Interviewer: Which surface of the target, tRNA(adenine(34)) deaminase from an unclassified Hydrogenobaculum, does this 94-residue minibinder cover?

The target sequence is: MQIEYIEQKLLELCKEAIAQDRIPVSAVVTKNDEIVSWAFNGIKSIEHAEIIALEKAMNVLNAKRLDGCNIYVSLEPCPMCTYAISLARIEKVYFFSLDDKKGAILSNANIIDHFELKLKWEYKKNSDFENMLKGYFKNKRRLTVLK

The starting binder is: MTEEEKKELKEALRELEKSPVFKKFAENPDNGVKFANFAFELNSILQEVLGPEEAAAYTILSYEEQLEFGKKFAKLEGDDQIKLIEEVIEKYNQ

A model of the two together, with the target as the first chain:
Amino acid sequence: MQIEYIEQKLLELCKEAIAQDRIPVSAVVTKNDEIVSWAFNGIKSIEHAEIIALEKAMNVLNAKRLDGCNIYVSLEPCPMCTYAISLARIEKVYFFSLDDKKGAILSNANIIDHFELKLKWEYKKNSDFENMLKGYFKNKRRLTVLK
Amino acid sequence: MTEEEKKELKEALRELEKSPVFKKFAENPDNGVKFANFAFELNSILQEVLGPEEAAAYTILSYEEQLEFGKKFAKLEGDDQIKLIEEVIEKYNQ
């Protein structure tokens, strides 16, 4: 399965999130080059796309852990999600945009190195994800400023 | 849903049902991975034909809800499949 195919699907899921007035962050879990689960951000504060996708994947595989799985995320995972991904025993996390404020792998602290986690990672920049986030938050700021 | 959207959706669903993705799911509907691959393709069709708002109604469903939908979908044809999809979209928007 080509990374570009997953990347395009993540973009589609971000568009779904925007249509539902949710933060456009998306995640896809794979195993053996097959789709296992997918999600975008939920309503509740801890319902990040990664958390939802991890739980769905465990249900799909009828498993407590996700050995041999990879996860693809539109935005660099925060500390909560990075640790959850490692705890689930995901082999590798791919992300396509950076989170300057909450990113826990490249943008701030590298908690994988700090806690000696076995989680592998790869960053591939795709400006479409960053632009969707900027556009979403720009629109929210405009709506909260009474004019 | 417009009549044109229903026609386009029925055509896309017929093509999905001919695909190895659907056949593998239909042969063993309790295989979670084969279901997930079918469900992922269905989500893409919904977005392409109807748009991201309608596709999101399906994506938001729990795994159990999606699996129950998939089992019903596999037993239906044509207009009955369209009606099932409309019910999911309507349920989410309420």
């Amino acid at each position: 399965m080509q990374i570009e195919y997953i990347e395009q699907k993540l973009l589609e899921l971000c568009k779904e999130a925007i249509a539902q007035d949710r933060i456009p962050v998306s995640a896809v879990v794979t195993k053996n080059d097959e789709i296992v689960s997918w999600a975008f951000n939920g309503i509740k504060s801890i319902e990040h796309a990664e958390i939802i996708a991890l739980e769905k994947a465990m249900n799909v595989l009828n498993a407590k852990r996700l050995d041999g799985c990879n996860i693809y995320v539109s935005l660099e995972p925060c500390p909560m999600c990075t640790y959850a991904i490692s705890l689930a025993r995901i082999e590798k996390v791919y992300f396509f945009s950076l989170d300057d404020k909450k990113g826990a792998i490249l943008s701030n602290a590298n908690i994988i190195d700090h806690f000696e986690l076995k989680l592998k990672w790869e960053y591939k920049k795709n400006s479409d994800f960053e632009n969707m986030l900027k556009g979403y938050f720009k629109n929210k700021r405009r709506l909260t400023v009474l004019k | 849903m417009t009549e044109e959207e229903k026609k386009e959706l029925k055509e896309a669903l017929r093509e999905l049902e001919k695909s190895p993705v659907f056949k593998k799911f239909a042969e063993n509907p309790d295989n979670g991975v084969k279901f997930a691959n079918f469900a992922f393709e269905l989500n893409s069709i919904l977005q392409e034909v109807l748009g991201p708002e309608e596709a999101a109604a399906y994506t938001i469903l729990s795994y159990e809800e999606q699996l129950e939908f998939g089992k019903k979908f596999a037993k239906l044809e044509g207009d009955d499949q369209i009606k099932l999809i409309e019910e999911v979209i309507e349920k989410y928007n309420q």

Designer: It covers parts of two helices and the neighbouring strands. One helix presents Lys9, Glu12, Lys15, Glu16 and Gln20, the other Lys56, Asn59 and Val60, and the strands supply Ile35, Trp38 and Phe40. None of these binders has been made or tested, so every structure and binding effect is a prediction.

Interviewer: Is the variant with proline in place of the binder's Phe40 a downgrade from the starting design?

Designer: Yes, a large predicted downgrade. This helix 3 phenylalanine rests against the target's Tyr5, Lys9, Ile35 and Trp38, and with proline no reliable bound arrangement emerges. Proline lacks the amide hydrogen a helix needs, so it probably distorts the helix as well as removing packing.

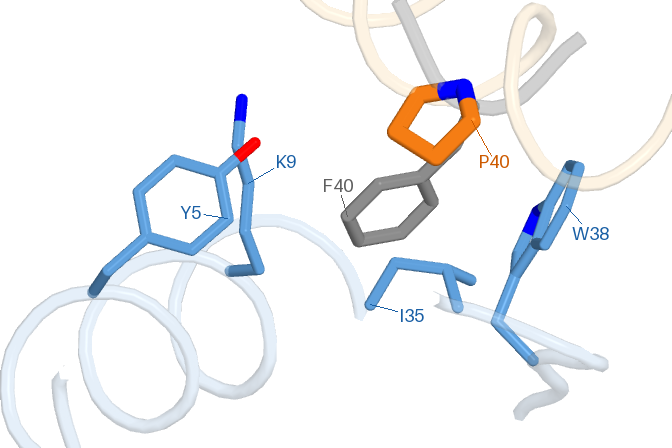
Proline (orange) in place of the binder's Phe40 (gray), overlaid on the earlier pose, with target Tyr5, Lys9, Ile35 and Trp38 in blue. The close-ups each come from a single predicted structure, whose polar contacts are dashed; the text follows the consensus of the predictions, so the two can differ.

Interviewer: Characterise the outcome of phenylalanine in place of the binder's Asn37.

Designer: Greatly impaired binding, as modelled. Asn37, in helix 3, only grazes the target's Glu34 and Ile35, and the ring finds no lasting contact. That small change doesn't explain so large a loss.

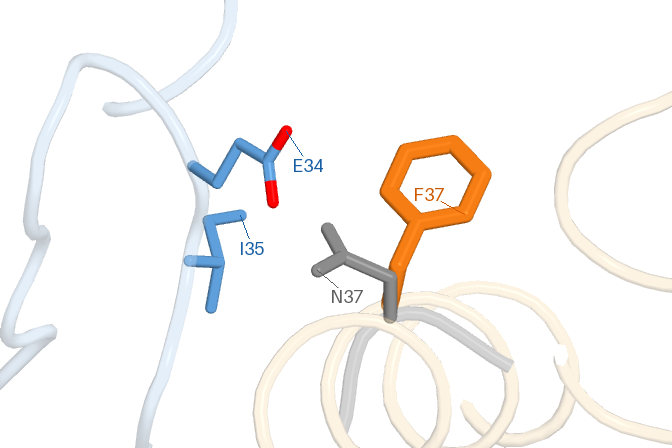
Phenylalanine in place of the binder's Asn37, with target Glu34 and Ile35.

Interviewer: Does aspartate in place of the binder's Ile60 improve, impair or maintain binding?

Designer: It likely impairs it. Ile60, in helix 4, lies against the target's Gln20, Arg22 and Phe40. Aspartate forms a salt bridge with Arg22 but gives up that packing, apparently a poor exchange.

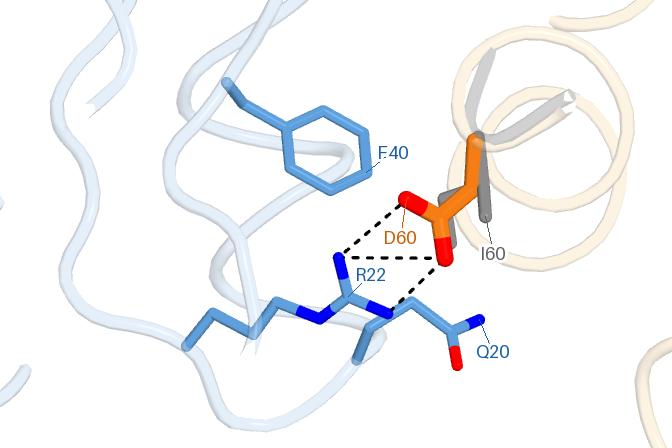
Aspartate in place of the binder's Ile60, with target Gln20, Arg22 and Phe40.

Interviewer: Weaker or stronger: the binder with valine in place of its Asn37?

Designer: Weaker, by prediction. Valine settles against the target's Glu34, while the binder's Phe40 loses touch with target Tyr5. Both hydrophobic replacements fare worse, so this peripheral position may prefer a polar side chain.

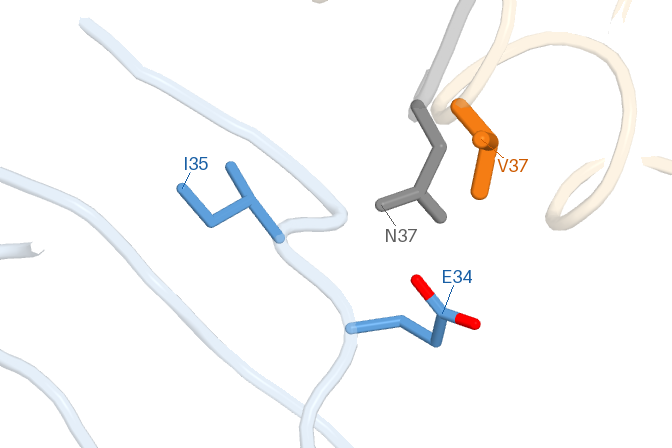
Valine in place of the binder's Asn37, with target Glu34 and Ile35.

Interviewer: True or false: the variant with glutamate in place of the binder's Tyr63 binds about as well as the running best?

Designer: True, as computed. This helix 5 position trades packing on the target's Asn59 and Val60 for packing on Lys56. Helix 4 loses some contacts while helix 3 gains others, which may even things out.

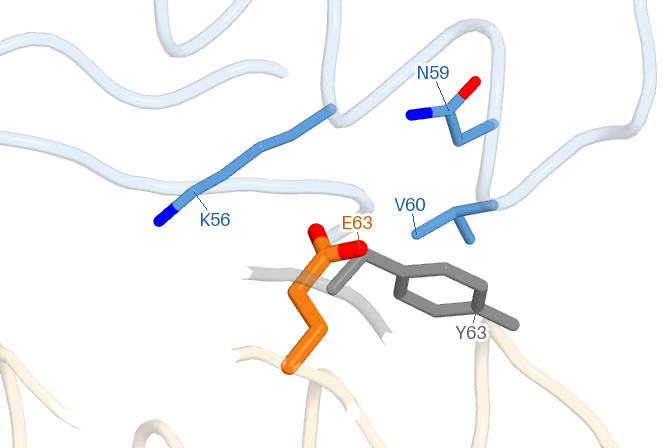
Glutamate in place of the binder's Tyr63, with target Lys56, Asn59 and Val60.

Interviewer: Would aspartate in place of the binder's Gln47 count as a downgrade?

Designer: No, essentially a lateral move in the predictions. Gln47, in helix 3, touches the target's Glu12 and hydrogen-bonds to its backbone and to Glu16. Aspartate loses those bonds and brings negative charge near both glutamates. The contacts don't explain why that is tolerated.

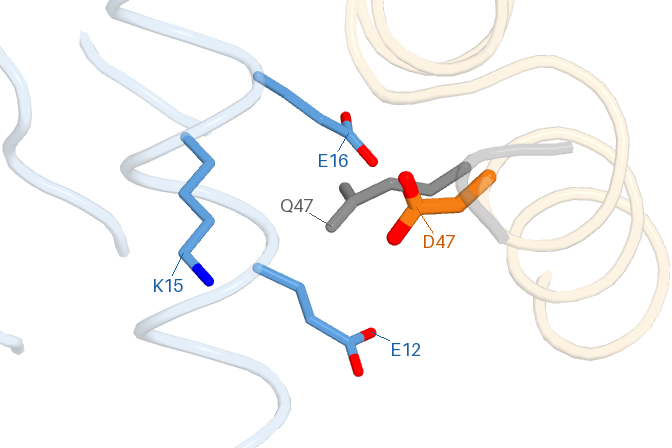
Aspartate in place of the binder's Gln47, with target Glu12, Lys15 and Glu16.

Interviewer: How would you characterise glycine in place of the binder's Ala55?

Designer: Predicted binding is severely impaired. The alanine's methyl group sits against the target's Glu16, and without it the binder has no dependable placement. Glycine's flexibility may also destabilise helix 4.

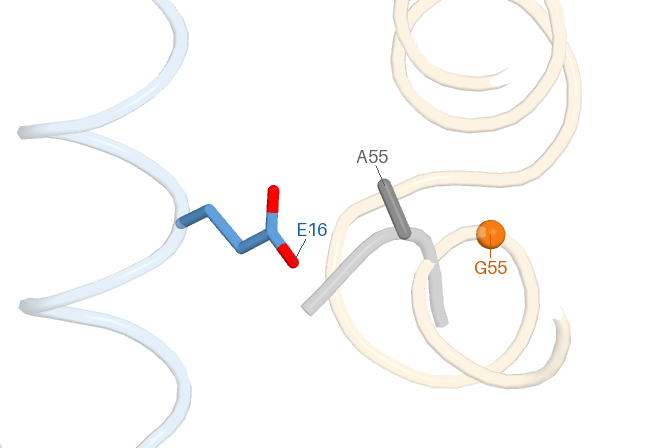
Glycine in place of the binder's Ala55, with target Glu16.

Interviewer: Estimate whether glutamate in place of the binder's Ile60 improves, impairs or maintains binding.

Designer: It likely maintains it. Like aspartate, glutamate pairs with the target's Arg22, but it also keeps isoleucine's contact with target Phe40. Its extra methylene plausibly makes the difference, even though the binder's Leu61 loses a backbone hydrogen bond to target Lys56.

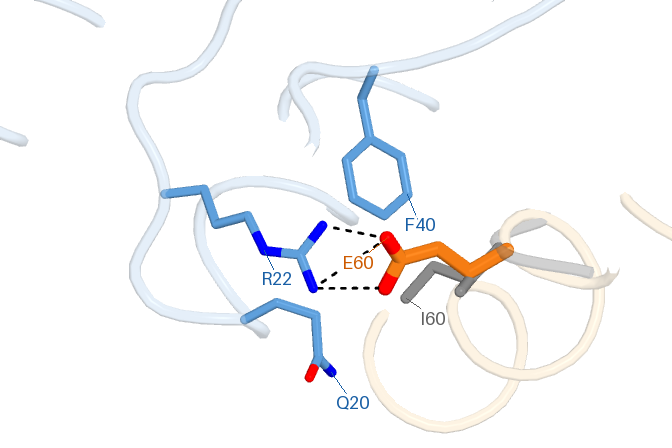
Glutamate in place of the binder's Ile60, with target Gln20, Arg22 and Phe40.

Interviewer: Is the binder weaker or stronger with isoleucine in place of its Phe40?

Designer: Neither, as modelled. Isoleucine loses the target's Tyr5 but still covers Lys9, Ile35 and Trp38, and the binder's Glu41 and Ser44 gain hydrogen bonds to target Tyr5 and Glu12, respectively. A sizeable hydrophobic residue that fits a helix seems sufficient.

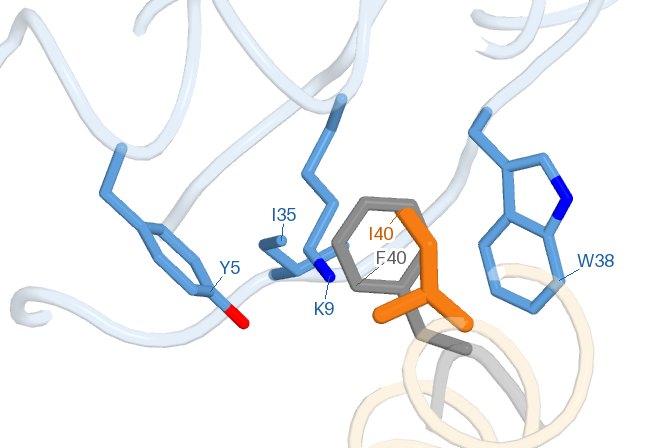
Isoleucine in place of the binder's Phe40, with target Tyr5, Lys9, Ile35 and Trp38.

Interviewer: Claim: the variant with tyrosine in place of the binder's Ile60 matches the running best. True or false?

Designer: False; it is predicted to bind worse. Tyrosine leans on the target's Arg22 but loses Gln20 and Phe40. Despite gains along helix 3, the binder's Thr59 and Leu61 also lose their backbone hydrogen bonds to target Lys56. Both weaker variants at this position abandon target Phe40, suggesting that contact matters.

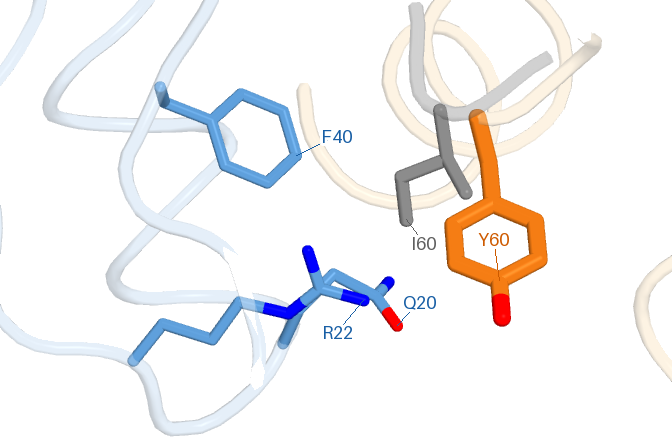
Tyrosine in place of the binder's Ile60, with target Gln20, Arg22 and Phe40.

Interviewer: Should arginine in place of the binder's Tyr63 be considered a downgrade?

Designer: No, it is computed to be about level. Arginine keeps the target's Val60 but not Asn59, and the backbone bonds to target Lys56 disappear while helix 3 gains contacts. Since either charge is tolerated, this position seems undemanding.

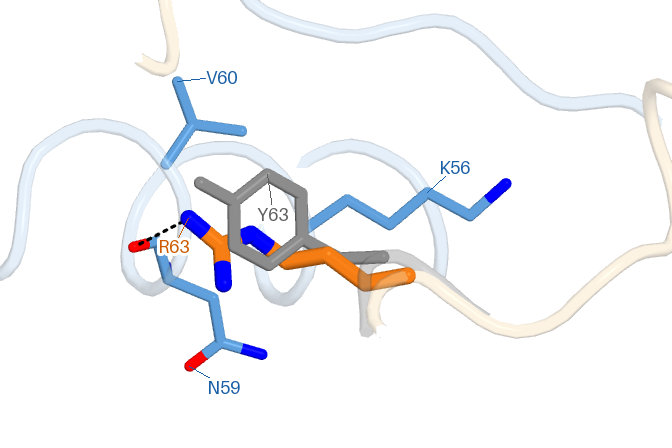
Arginine in place of the binder's Tyr63, with target Lys56, Asn59 and Val60.

Interviewer: Characterise the outcome of arginine in place of the binder's Asn43.

Designer: Improved binding is predicted, and this variant becomes the running best. Asn43, in helix 3, hydrogen-bonds to the target's Glu16. The longer, positive arginine forms salt bridges with Glu12 and Glu16 and packs against Glu16 and Trp38. That evidently outweighs the nearby positive charge of target Lys9 and the lost contact between binder Phe40 and target Tyr5.

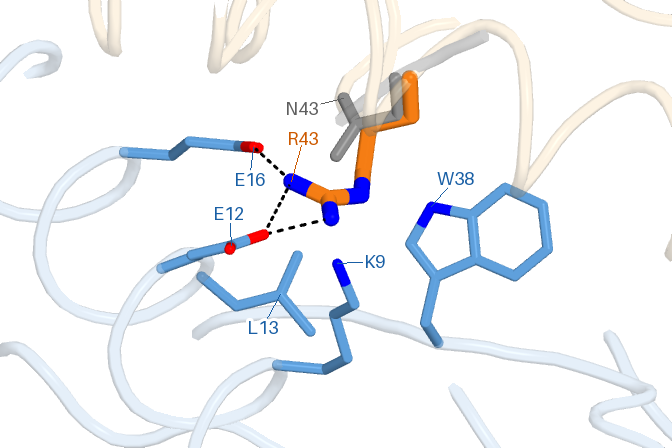
Arginine in place of the binder's Asn43, with target Lys9, Glu12, Leu13, Glu16 and Trp38.

Interviewer: With Arg43 carried forward, does phenylalanine in place of the binder's Leu61 improve, impair or maintain binding?

Designer: It likely impairs it. In the running best, this loop leucine only brushes the target's Lys56. Phenylalanine bonds to Lys56 through its backbone, but the ring adds no packing. Elsewhere some contacts form, while binder Ala36 leaves target Val60, so the cause is unclear.

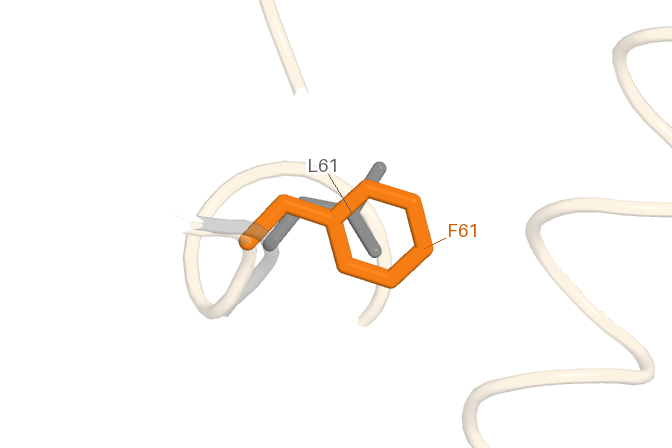
Phenylalanine in place of the binder's Leu61, with no target residue near enough to be drawn.

Interviewer: Weaker or stronger: the binder with aspartate in place of its Arg43?

Designer: Much weaker, by prediction. Aspartate pairs with the target's Lys9, but it forfeits the salt bridges to Glu12 and Glu16, loses the Trp38 packing and puts negative charge beside Glu16. The glutamates, more than the lysine, appear to decide which charge belongs here.

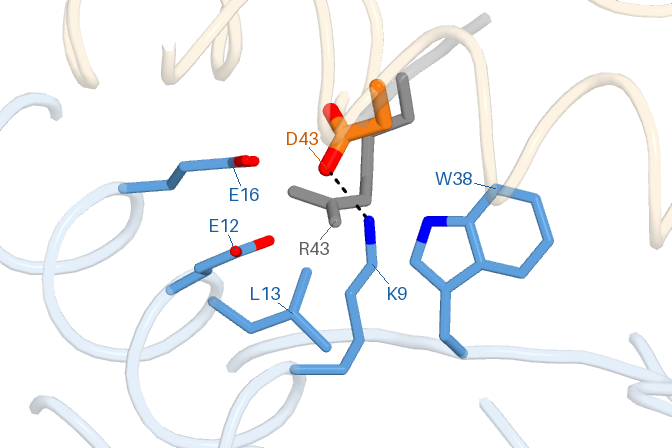
Aspartate in place of the binder's Arg43, with target Lys9, Glu12, Leu13, Glu16 and Trp38.

Interviewer: True or false: the variant with methionine in place of the binder's Ala56 and the running best bind about equally?

Designer: False; its modelled binding is far worse. This helix 4 alanine nestles among the target's Glu16, Gln20 and Phe40. Methionine keeps Gln20 and Phe40 but loses Glu16, and contacts shift along helix 3, where binder Ala36 parts from target Val60. The longer side chain probably wedges the binder out of position.

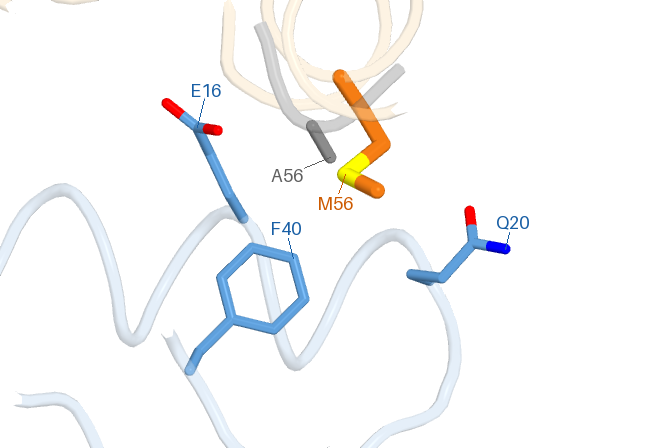
Methionine in place of the binder's Ala56, with target Glu16, Gln20 and Phe40.

Interviewer: Is phenylalanine in place of the binder's Gln47 a downgrade from the running best?

Designer: No, a predicted upgrade, and it is kept. In the running best, glutamine touches the target's Glu12 and hydrogen-bonds to its backbone. Phenylalanine gives up that bond but spreads across Glu12, Lys15 and Glu16. These charged side chains have hydrocarbon stems, which likely offer a broad ring a useful surface.

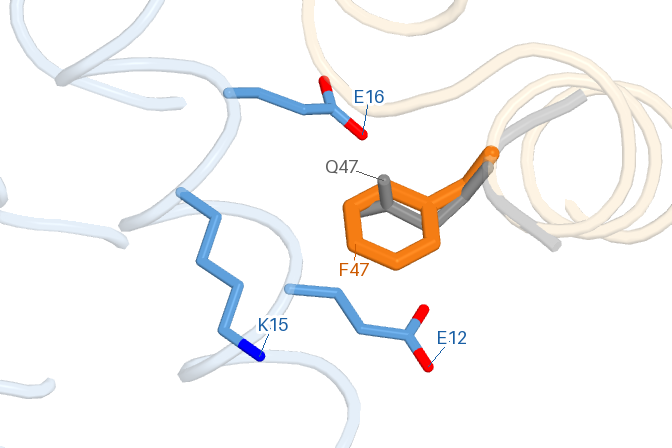
Phenylalanine in place of the binder's Gln47, with target Glu12, Lys15 and Glu16.

Interviewer: Which design is best overall?

Designer: The one with arginine in place of Asn43 and phenylalanine in place of Gln47. It is predicted to bind far better than the start, with a confidently modelled interface.

Its sequence is: MTEEEKKELKEALRELEKSPVFKKFAENPDNGVKFANFAFELRSILFEVLGPEEAAAYTILSYEEQLEFGKKFAKLEGDDQIKLIEEVIEKYNQ

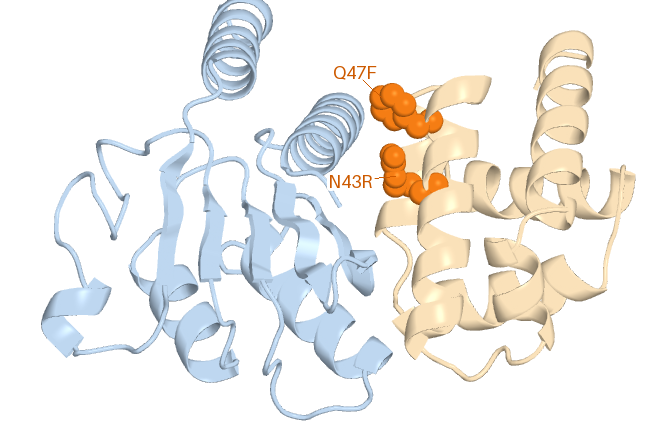
The final complex, with the target pale blue, the binder pale orange and the substituted side chains, Arg43 and Phe47, as orange spheres.

Interviewer: What does this target want from a binder?

Designer: In binder helix 3, the predictions favor a sizeable hydrophobic residue at position 40 against the target's Ile35 and Trp38, arginine at 43 reaching Glu12 and Glu16, and an aromatic ring at 47 lying over Glu12, Lys15 and Glu16. In helix 4, they favor alanine at 55 and 56, close against target Glu16, and a side chain at 60 that keeps contact with target Phe40, as isoleucine and glutamate do. Binder Thr59 also hydrogen-bonds to target Glu16, though no variant probes it, and position 63 accepts either charge.

The predictions disfavor proline at binder position 40, glycine at 55, bulk at 56 and negative charge at 43. They also count against aspartate or tyrosine at 60, and against phenylalanine or valine at 37 and phenylalanine at 61, positions on the fringe of the interface.